# Fitting a helical minibinder to FliW

A phenylalanine in a loop of the bacterial flagellar assembly factor FliW offered an aromatic ring for a binder to pack against. The surrounding site combined nonpolar strand residues with loops bearing a tyrosine and several charged side chains. An 81-residue minibinder was mutated against this surface, with each round built on the running best. All structures and binding effects described here were inferred by computation rather than observed.

The target sequence: MKIQTDYYGEVEYDQEDLVTISGGFFGFSDLTYYLPICLSEDEGSLLLMQSTEQPDIAFVVINPAFLSPDYSPILSQEELACLDVSDSGELSYYALCVIRNNYLENTVNMKCPLAINPKTRKGKQVILENPDYGYRHKISSFPGMLEPPNTDDRSDGYADTAEKKE

The starting binder sequence: SRRELIELARDLARARLEAIYEEMGGGDEDVREQYERALKDIDRLFDVGDRSDDEEELREAVEWVDDILDRLERLARRRRR

The two are predicted to dock like this:
């Protein structure tokens, strides 16, 4: 199978690589078939979820456990049944990122993860009830994420140079 | 008032969404169904944010809706002719 993508041109994939997102991402509910493309060396902590239906639609997602190992979503019984599981711990979770020019401003939505049944590869974007999970957590605020490679200009405060138009 | 500001933000988000889908082909049944589904998603985000009584959570939900709308507007512009 082949698809056109904005970021990688033509990409070949096998049908079994697809993830089916029931009801799509919020705001994009007509797009349900996605190809996960690894963006990181550690295979699956950072993914591009490329729509196979619209070449210019893709979402950057991160495994939230990479940022916060104690991330523990609790889904409703209805949501669990929709995904053919009996427990929230049976699912894989991916959180949408918003990528900025200044990487210190990158955010992750910990409140509305994509929950995927890894056996069926069916997923659903859910809204969690836990008040500790927000829509826009700065990725740089998580332990170990403040260490940019060899660019010292940001060590004393990220806002002054990167948020200004140069 | 807080309630008036929340409903204004919701009304503005709905109006933006409608304008986006009108540009995508407002008379087409498939486009209309896409609009109706997206509208439900946006209303759900506002409803969850409003229930929390936490003003920060509501503000974040509104900002997330704005992010969704910004992406949809870029998509609509790319598809115009």
């Amino acid at each position: 199978m082949k698809i056109q993508t904005d970021y990688y041109g033509e990409v070949e994939y096998d049908q079994e690589d697809l993830v089916t997102i029931s009801g799509g991402f919020f705001g994009f509910s007509d797009l349900t078939y996605y190809l996960p493309i690894c963006l990181s060396e550690d295979e699956g902590s950072l993914l591009l979820m490329q729509s196979t239906e619209q070449p210019d639609i893709a979402f950057v997602v991160i495994n939230p456990a990479f940022l916060s190992p104690d991330y523990s979503p609790i889904l409703s019984q209805e949501e669990l049944a929709c995904l053919d599981v009996s427990d929230s711990g049976e699912l894989s979770y991916y959180a949408l990122c918003v990528i900025r020019n200044n990487y210190l401003e990158n955010t992750v939505n910990m409140k509305c993860p994509l929950a995927i049944n890894p056996k069926t590869r069916k997923g659903k974007q859910v809204i969690l009830e836990n008040p500790d999970y927000g829509y826009r957590h700065k990725i740089s605020s998580f332990p170990g994420m403040l260490e940019p490679p060899n660019t010292d200009d940001r060590s004393d405060g990220y806002a002054d140079t990167a948020e200004k138009k140069e | 008032s807080r309630r008036e500001l929340i409903e204004l933000a919701r009304d503005l988000a709905r109006a933006r969404l409608e304008a986006i889908y009108e540009e995508m082909g407002g008379g087409d049944e498939d486009v209309r169904e896409q609009y109706e589904r997206a509208l439900k998603d946006i209303d759900r985000l506002f409803d969850v944010g409003d229930r929390s009584d936490d003003e920060e959570e509501l503000r974040e939900a509104v900002e997330w809706v704005d992010d969704i709308l910004d992406r949809l507007e870029r998509l609509a512009r790319r598809r115009r002719r």

In the starting model, the binder's helix 2 ran past the target's F26, S29, D30 and I127. Helix 3 placed the binder's W64 against the target's L96, V98, N109 and Y135, with acidic residues nearby facing the target's K111 and R136.

## 1. Positions 41 and 63

With D to N at position 41 and E to N at position 63, the binder was predicted to bind less tightly. In helix 2, D41 had packed against the target's F26 and hydrogen-bonded to the backbone of G27. In helix 3, E63 had formed a salt bridge with the target's R136.

Both mutations replaced a carboxylate with a neutral amide, which cannot form an ion pair and generally accepts hydrogen bonds more weakly. The variant could not be placed reliably on the target, so neither loss could be singled out. The starting design remained the running best.

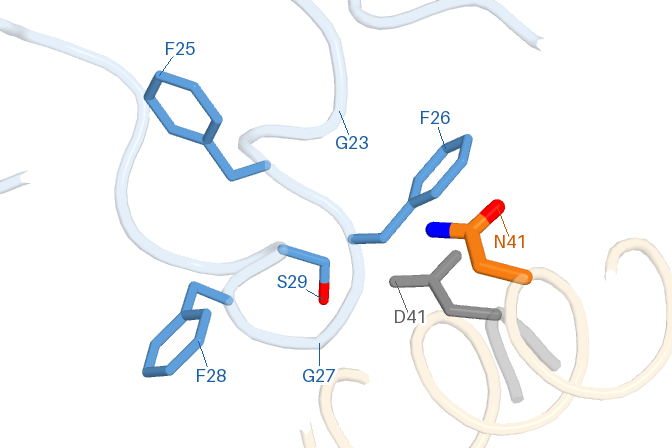
D to N at position 41 near the target's F26, G27 and S29, with the old side chain in gray, the new one in orange and target residues in blue. The close-ups each come from a single predicted structure, whose polar contacts are dashed; the text goes by what most predictions agree on, which may be fewer bonds.

## 2. Positions 37 and 48

The variant with R to S at position 37 and V to F at position 48 gave a predicted gain in affinity. Both lay in helix 2. R37 had hydrogen-bonded to the target's S29 and rested against S29 and D30, whereas serine only grazed S29. V48 had touched the target's I127, and phenylalanine extended that packing to K111 and E129.

An aromatic ring can cover the aliphatic stems of charged residues, which may have supplied the gain, although the mutations were not separated. The binder's R44 also came near the like charge of the target's K124. Both mutations were carried forward.

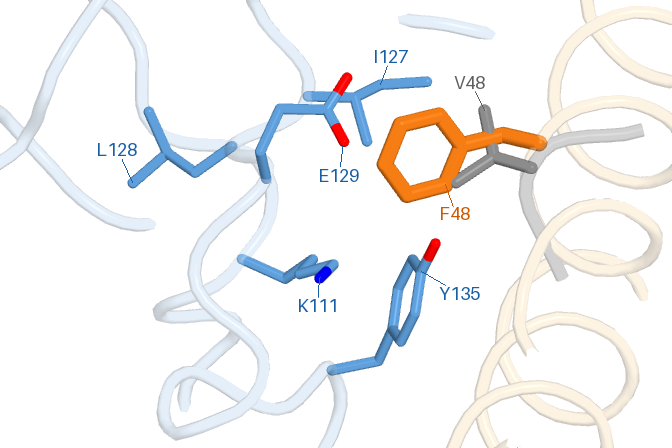
V to F at position 48 beside the target's K111, I127 and E129.

## 3. Positions 60 and 77

In the modelled complex, E to K at position 60 with R to Y at position 77 was a strongly affinity-reducing change. Both belonged to helix 3. E60 had lain against the target's Y135 and hydrogen-bonded to its backbone, while R77 had no steady partner.

No dependable binding arrangement emerged. Position 60 was the likelier cause, since lysine cannot accept a hydrogen bond as glutamate does and would bring positive charge toward the target's R136. The pair was discarded.

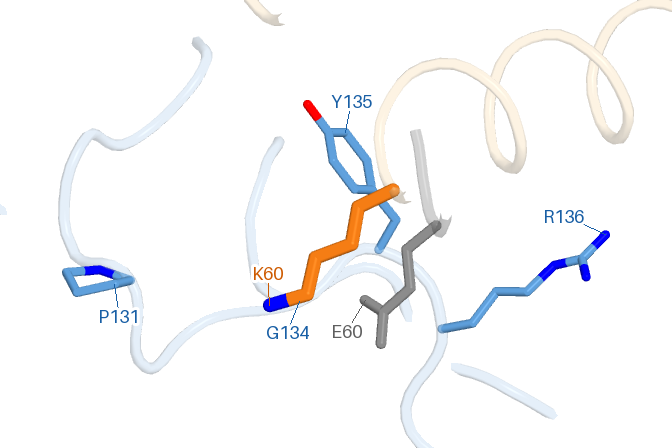
E to K at position 60 near the target's G134, Y135 and R136.

## 4. Positions 57 and 63

When E to Q at position 57 and E to D at position 63 were applied to helix 3, predicted binding went down. Glutamine exchanged the salt bridge with the target's K111 for a hydrogen bond, packed against P131, and hydrogen-bonded to the backbone of P131 and Y133. Aspartate kept the salt bridge with the target's R136.

Elsewhere, the binder's S37 gained a hydrogen bond to the target's S29, but the binder's R51 lost its salt bridge with the target's E129. The added neutral contacts apparently did not repay the lost ion pairs, and the running best stood.

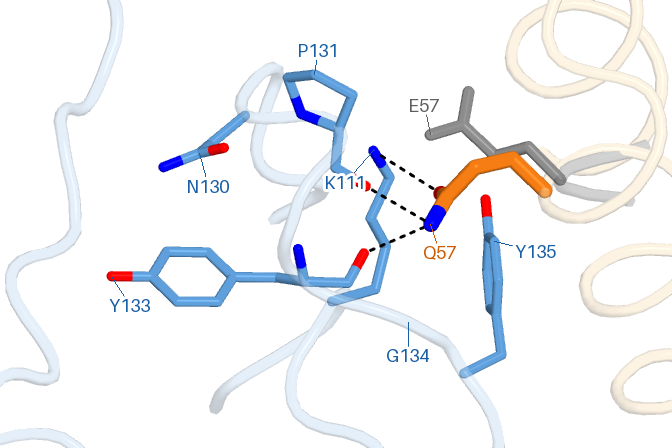
E to Q at position 57 among the target's K111, P131 and Y133.

## 5. Positions 44 and 72

Checked in silico, R to K at position 44 with L to Q at position 72 looked like a major downgrade. R44 in helix 2 had packed against the target's F26, despite lying near K124. L72 in helix 3 had packed against the target's F28.

Lysine kept the charge but lacked arginine's flat guanidinium group, and glutamine brought a polar amide to a nonpolar contact. Either could have weakened the hold on the phenylalanine loop, but the model was too uncertain to show new contacts. Neither was kept.

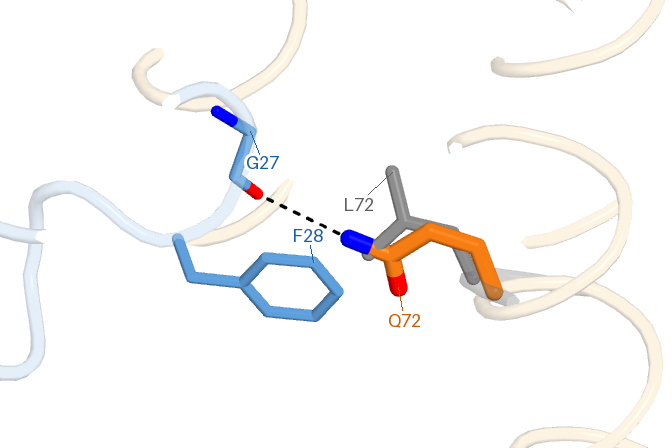
L to Q at position 72 next to the target's G27 and F28.

## 6. Positions 71 and 78

For predicted binding, R to K at both position 71 and position 78 was beneficial. In helix 3, K71 preserved arginine's packing on the target's F28 and F59 and its hydrogen bond to the A58 backbone, and it also reached Y158. K78 exchanged a hydrogen bond to the backbone of the target's D56 for a salt bridge with D6.

Lysine plausibly suited both places, offering a methylene chain to the rings and a charged tip to the polar groups. The binder's R74 also gained a salt bridge with the target's D160. The double mutant became the running best.

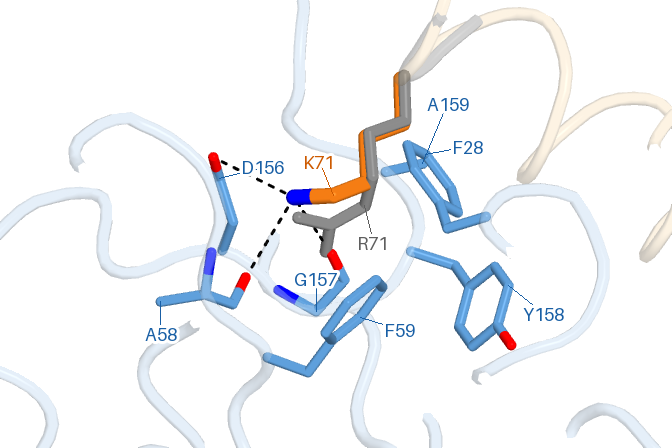
R to K at position 71 beside the target's F28, A58, F59 and Y158.

## 7. Positions 34 and 57

With Q to N at position 34 and E to V at position 57, the binder was predicted to bind far less tightly. Q34 in helix 2 had packed against and hydrogen-bonded to the target's D30, and E57 in helix 3 had paired with the target's K111.

The variant found no convincing placement. Asparagine may have been too short to reach, while valine removed the charge and is poorly suited to helices. Both mutations were dropped.

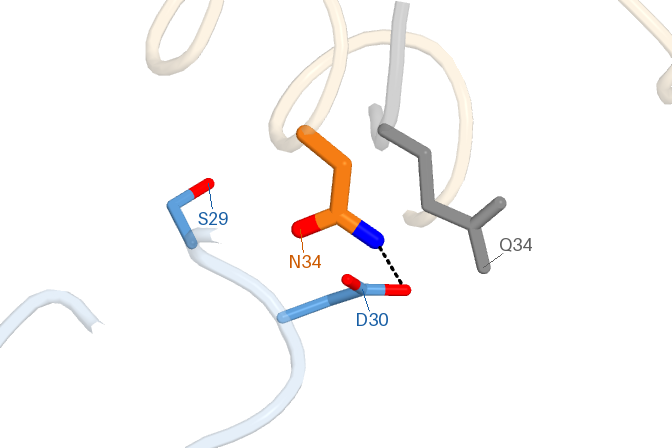
Q to N at position 34 near the target's S29 and D30.

## 8. Positions 63 and 74

The variant with E to Y at position 63 and R to Y at position 74 gave a large predicted loss in affinity. In helix 3, Y63 only brushed the target's R136, where glutamate had formed a salt bridge. Y74 kept neither arginine's packing on the target's A159 nor its salt bridge with D160.

The binder shifted on the target. Its K78 gained a salt bridge with the target's D56, but its D41 lost a hydrogen bond to S29 and its F48 left I127 and E129. Neutral rings seemed poor partners for these charged groups, and the running best was unchanged.

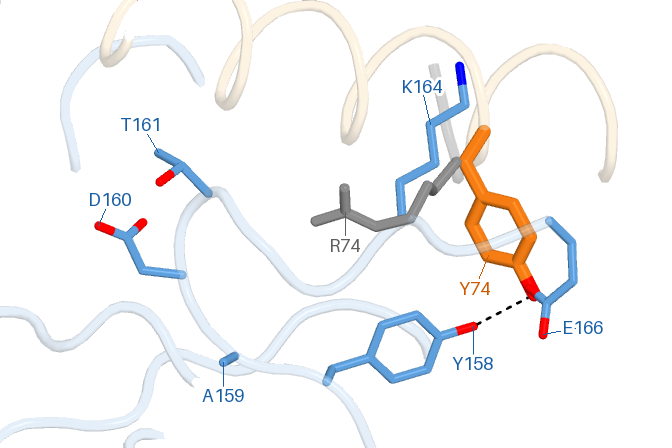
R to Y at position 74 near the target's A159 and D160.

## 9. Positions 64 and 79

In the modelled complex, W to F at position 64 with R to L at position 79 was an affinity-enhancing change. In helix 3, W64 had touched the target's L96, V98, N109, Y135 and Y158, whereas F64 packed against C112 and Y135. L79 gave up a hydrogen bond to the target's Q54 and a salt bridge with D56, retaining only a glancing contact with Q54.

The binder's K71, L75 and K78 gained packing on the target's I57, Q54 and D56, respectively. Its D41 lost the hydrogen bond to S29, and its F48 lost contact with I127 and E129. The smaller ring may have let helix 3 settle more closely, though the contacts alone did not explain the gain. Both mutations were retained.

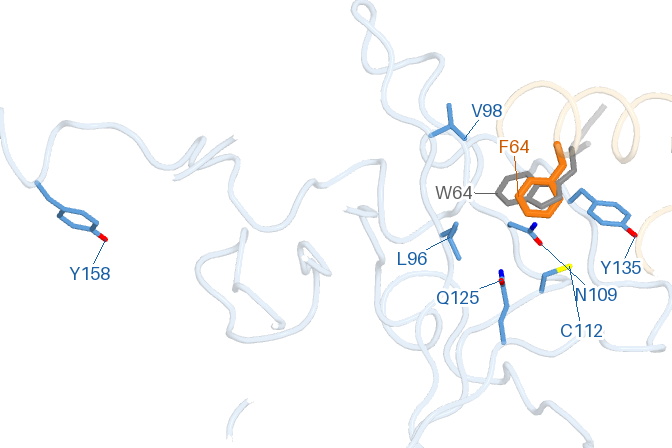
W to F at position 64 among the target's L96, V98, C112 and Y135.

## 10. Positions 60 and 63

When E to K at position 60 and E to G at position 63 were applied, predicted binding fell sharply. K60 still lay against the target's Y135 but lacked the backbone hydrogen bond, and G63 could not pair with R136. The binder's F48 and R51 recovered contacts with the target's I127 and E129, respectively, while its R44 left I127.

As in round 3, lysine at position 60 accompanied a large loss. Removing both acids probably spoiled the charge match with the target's R136, and glycine may also have loosened helix 3. The pair was set aside.

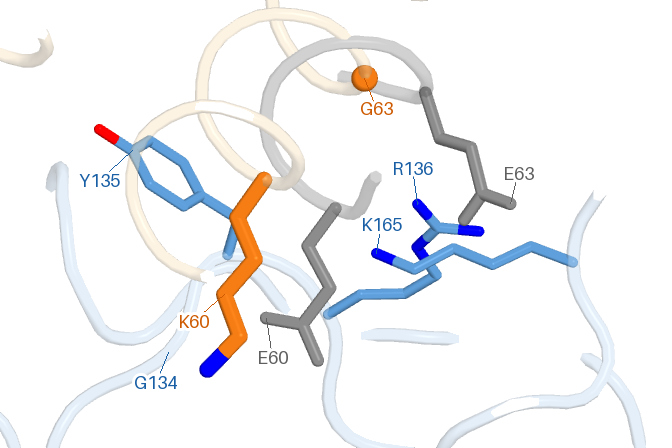
E to K at position 60 and E to G at position 63 beside the target's Y135 and R136.

## 11. Position 37

Checked in silico, S to G at position 37 looked like an upgrade. In helix 2, serine had hydrogen-bonded to the target's S29, which glycine scarcely touched.

This mutation stood alone and so earned the credit, but the contacts did not explain it. Since the earlier step down from arginine had also accompanied a gain, a small residue may simply have left the target's loop more room. G37 entered the running best.

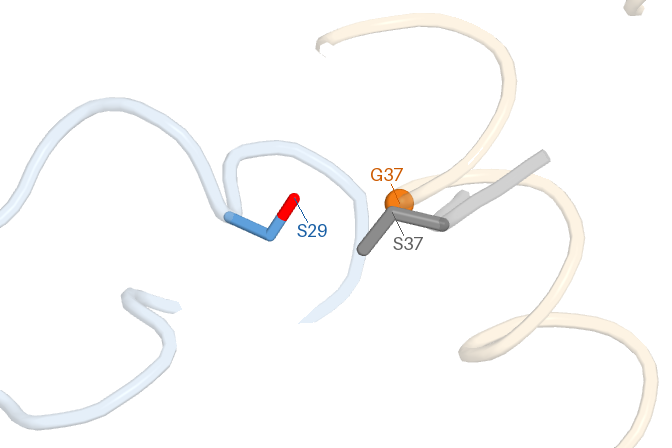
S to G at position 37 beside the target's S29.

## 12. Position 38

For predicted binding, A to Y at position 38 was very harmful. Alanine in helix 2 had packed against the target's G27. Tyrosine touched both G27 and F28 and hydrogen-bonded to the G27 backbone and to D30.

Those local additions came with losses on helix 3, where the binder's F64 left the target's C112 and its K78 lost the salt bridge with D6. The bulky ring may have disturbed the seating of the whole binder. Alanine was kept.

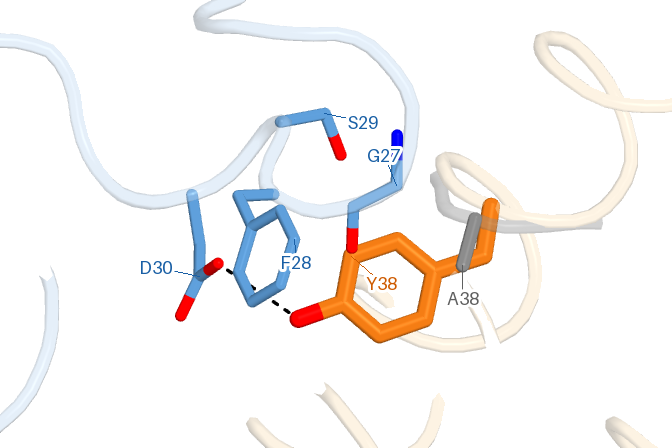
A to Y at position 38 against the target's G27, F28 and D30.

## 13. Positions 57 and 75

With E to A at position 57 and L to F at position 75, the binder was expected to bind much less tightly. In helix 3, alanine lost the salt bridge with the target's K111 and found no steady replacement. F75 added the target's D56 to leucine's contacts with Q54 and I57, but the binder's K71 lost its packing on I57.

The missing ion pair and crowding by the larger ring were both plausible costs. The running best stayed as it was.

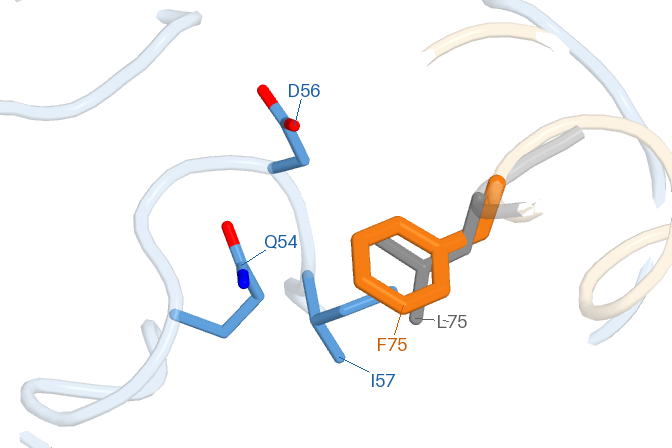
L to F at position 75 beside the target's Q54, D56 and I57.

## 14. Positions 67 and 74

The variant with D to Q at position 67 and R to A at position 74 gave a predicted gain in affinity. D67 in helix 3 had paired with the target's R136 in the starting design, but by now it only grazed V98, as did glutamine. Further along the helix, neither R74 nor alanine had a steady target contact.

The contacts therefore offered no explanation. Glutamine favors helices more than aspartate does, and alanine is an excellent helix former, so the benefit may have arisen within the binder. Both mutations were adopted.

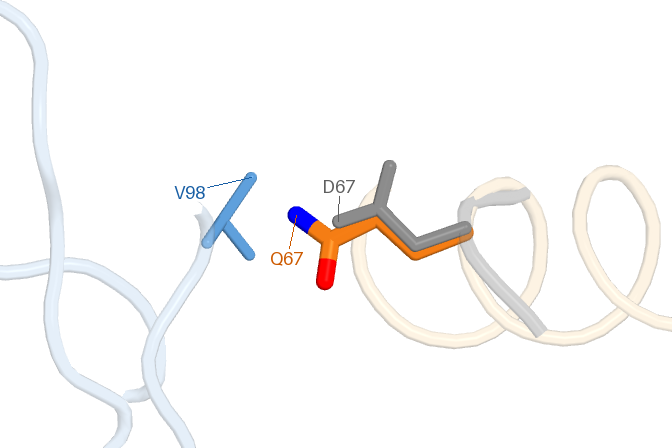
D to Q at position 67 near the target's V98.

## 15. Positions 57 and 75

In the modelled complex, E to A at position 57 with L to V at position 75 was an affinity-reducing change. Alanine again gave up the salt bridge with the target's K111 and made only faint contact with Y135. V75 kept the target's I57 but no longer reached Q54, and the binder's K78 lost its packing on D56.

The loss was milder than in round 13, hinting that excess bulk at position 75 cost more than a shortfall, although the parent designs differed. Neither mutation was kept.

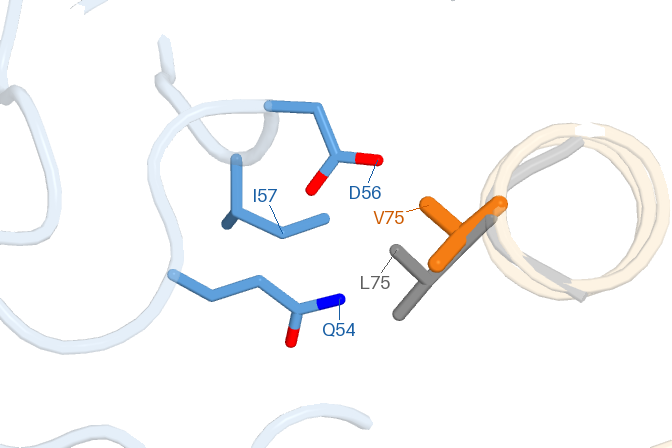
L to V at position 75 beside the target's Q54, D56 and I57.

## What the target favored

The design from round 14 was the overall best, with a confidently modelled interface and far better predicted binding than the start. It carried G37, F48, F64, Q67, K71, A74, K78 and L79 in place of the original residues.

The final binder sequence: SRRELIELARDLARARLEAIYEEMGGGDEDVREQYEGALKDIDRLFDFGDRSDDEEELREAVEFVDQILDKLEALARKLRR

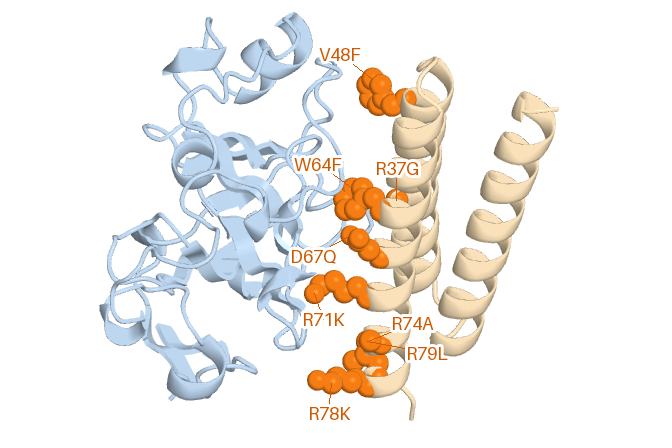
The final complex, with the target in pale blue, the binder in pale orange and side chains that differ from the start as orange spheres.

The predictions favored a nonpolar center of moderate bulk. The binder's F64 lay against the target's F26, L96, C112 and Y135, while its L45 and I68 also covered F26 and its L72 covered F28. In the final model, the binder's F48 again packed on the target's I127 and E129, and its L75 fitted Q54 and I57. Long basic side chains also served as packing groups, with the binder's R44 on the target's F26 and I127 and its K71 on F28 and F59.

Around that center, the predictions favored matched charges. The binder's E57, E60 and E63 engaged the target's K111, Y135 backbone and R136, respectively. Every variant that altered one of these glutamates fared worse, although none did so as a lone mutation. Positive charge suited the binder's positions 44, 51 and 78, opposite the target's E79, E129 and the pair D6 and D56.

Along the target's loop from F26 to D30, the favored arrangement was small binder residues at positions 37 and 38, flanked by the hydrogen-bonding Q34 and D41. The models argued against a bulky ring at position 38, against giving up the glutamates of helix 3, and against judging a mutation by its added contacts alone.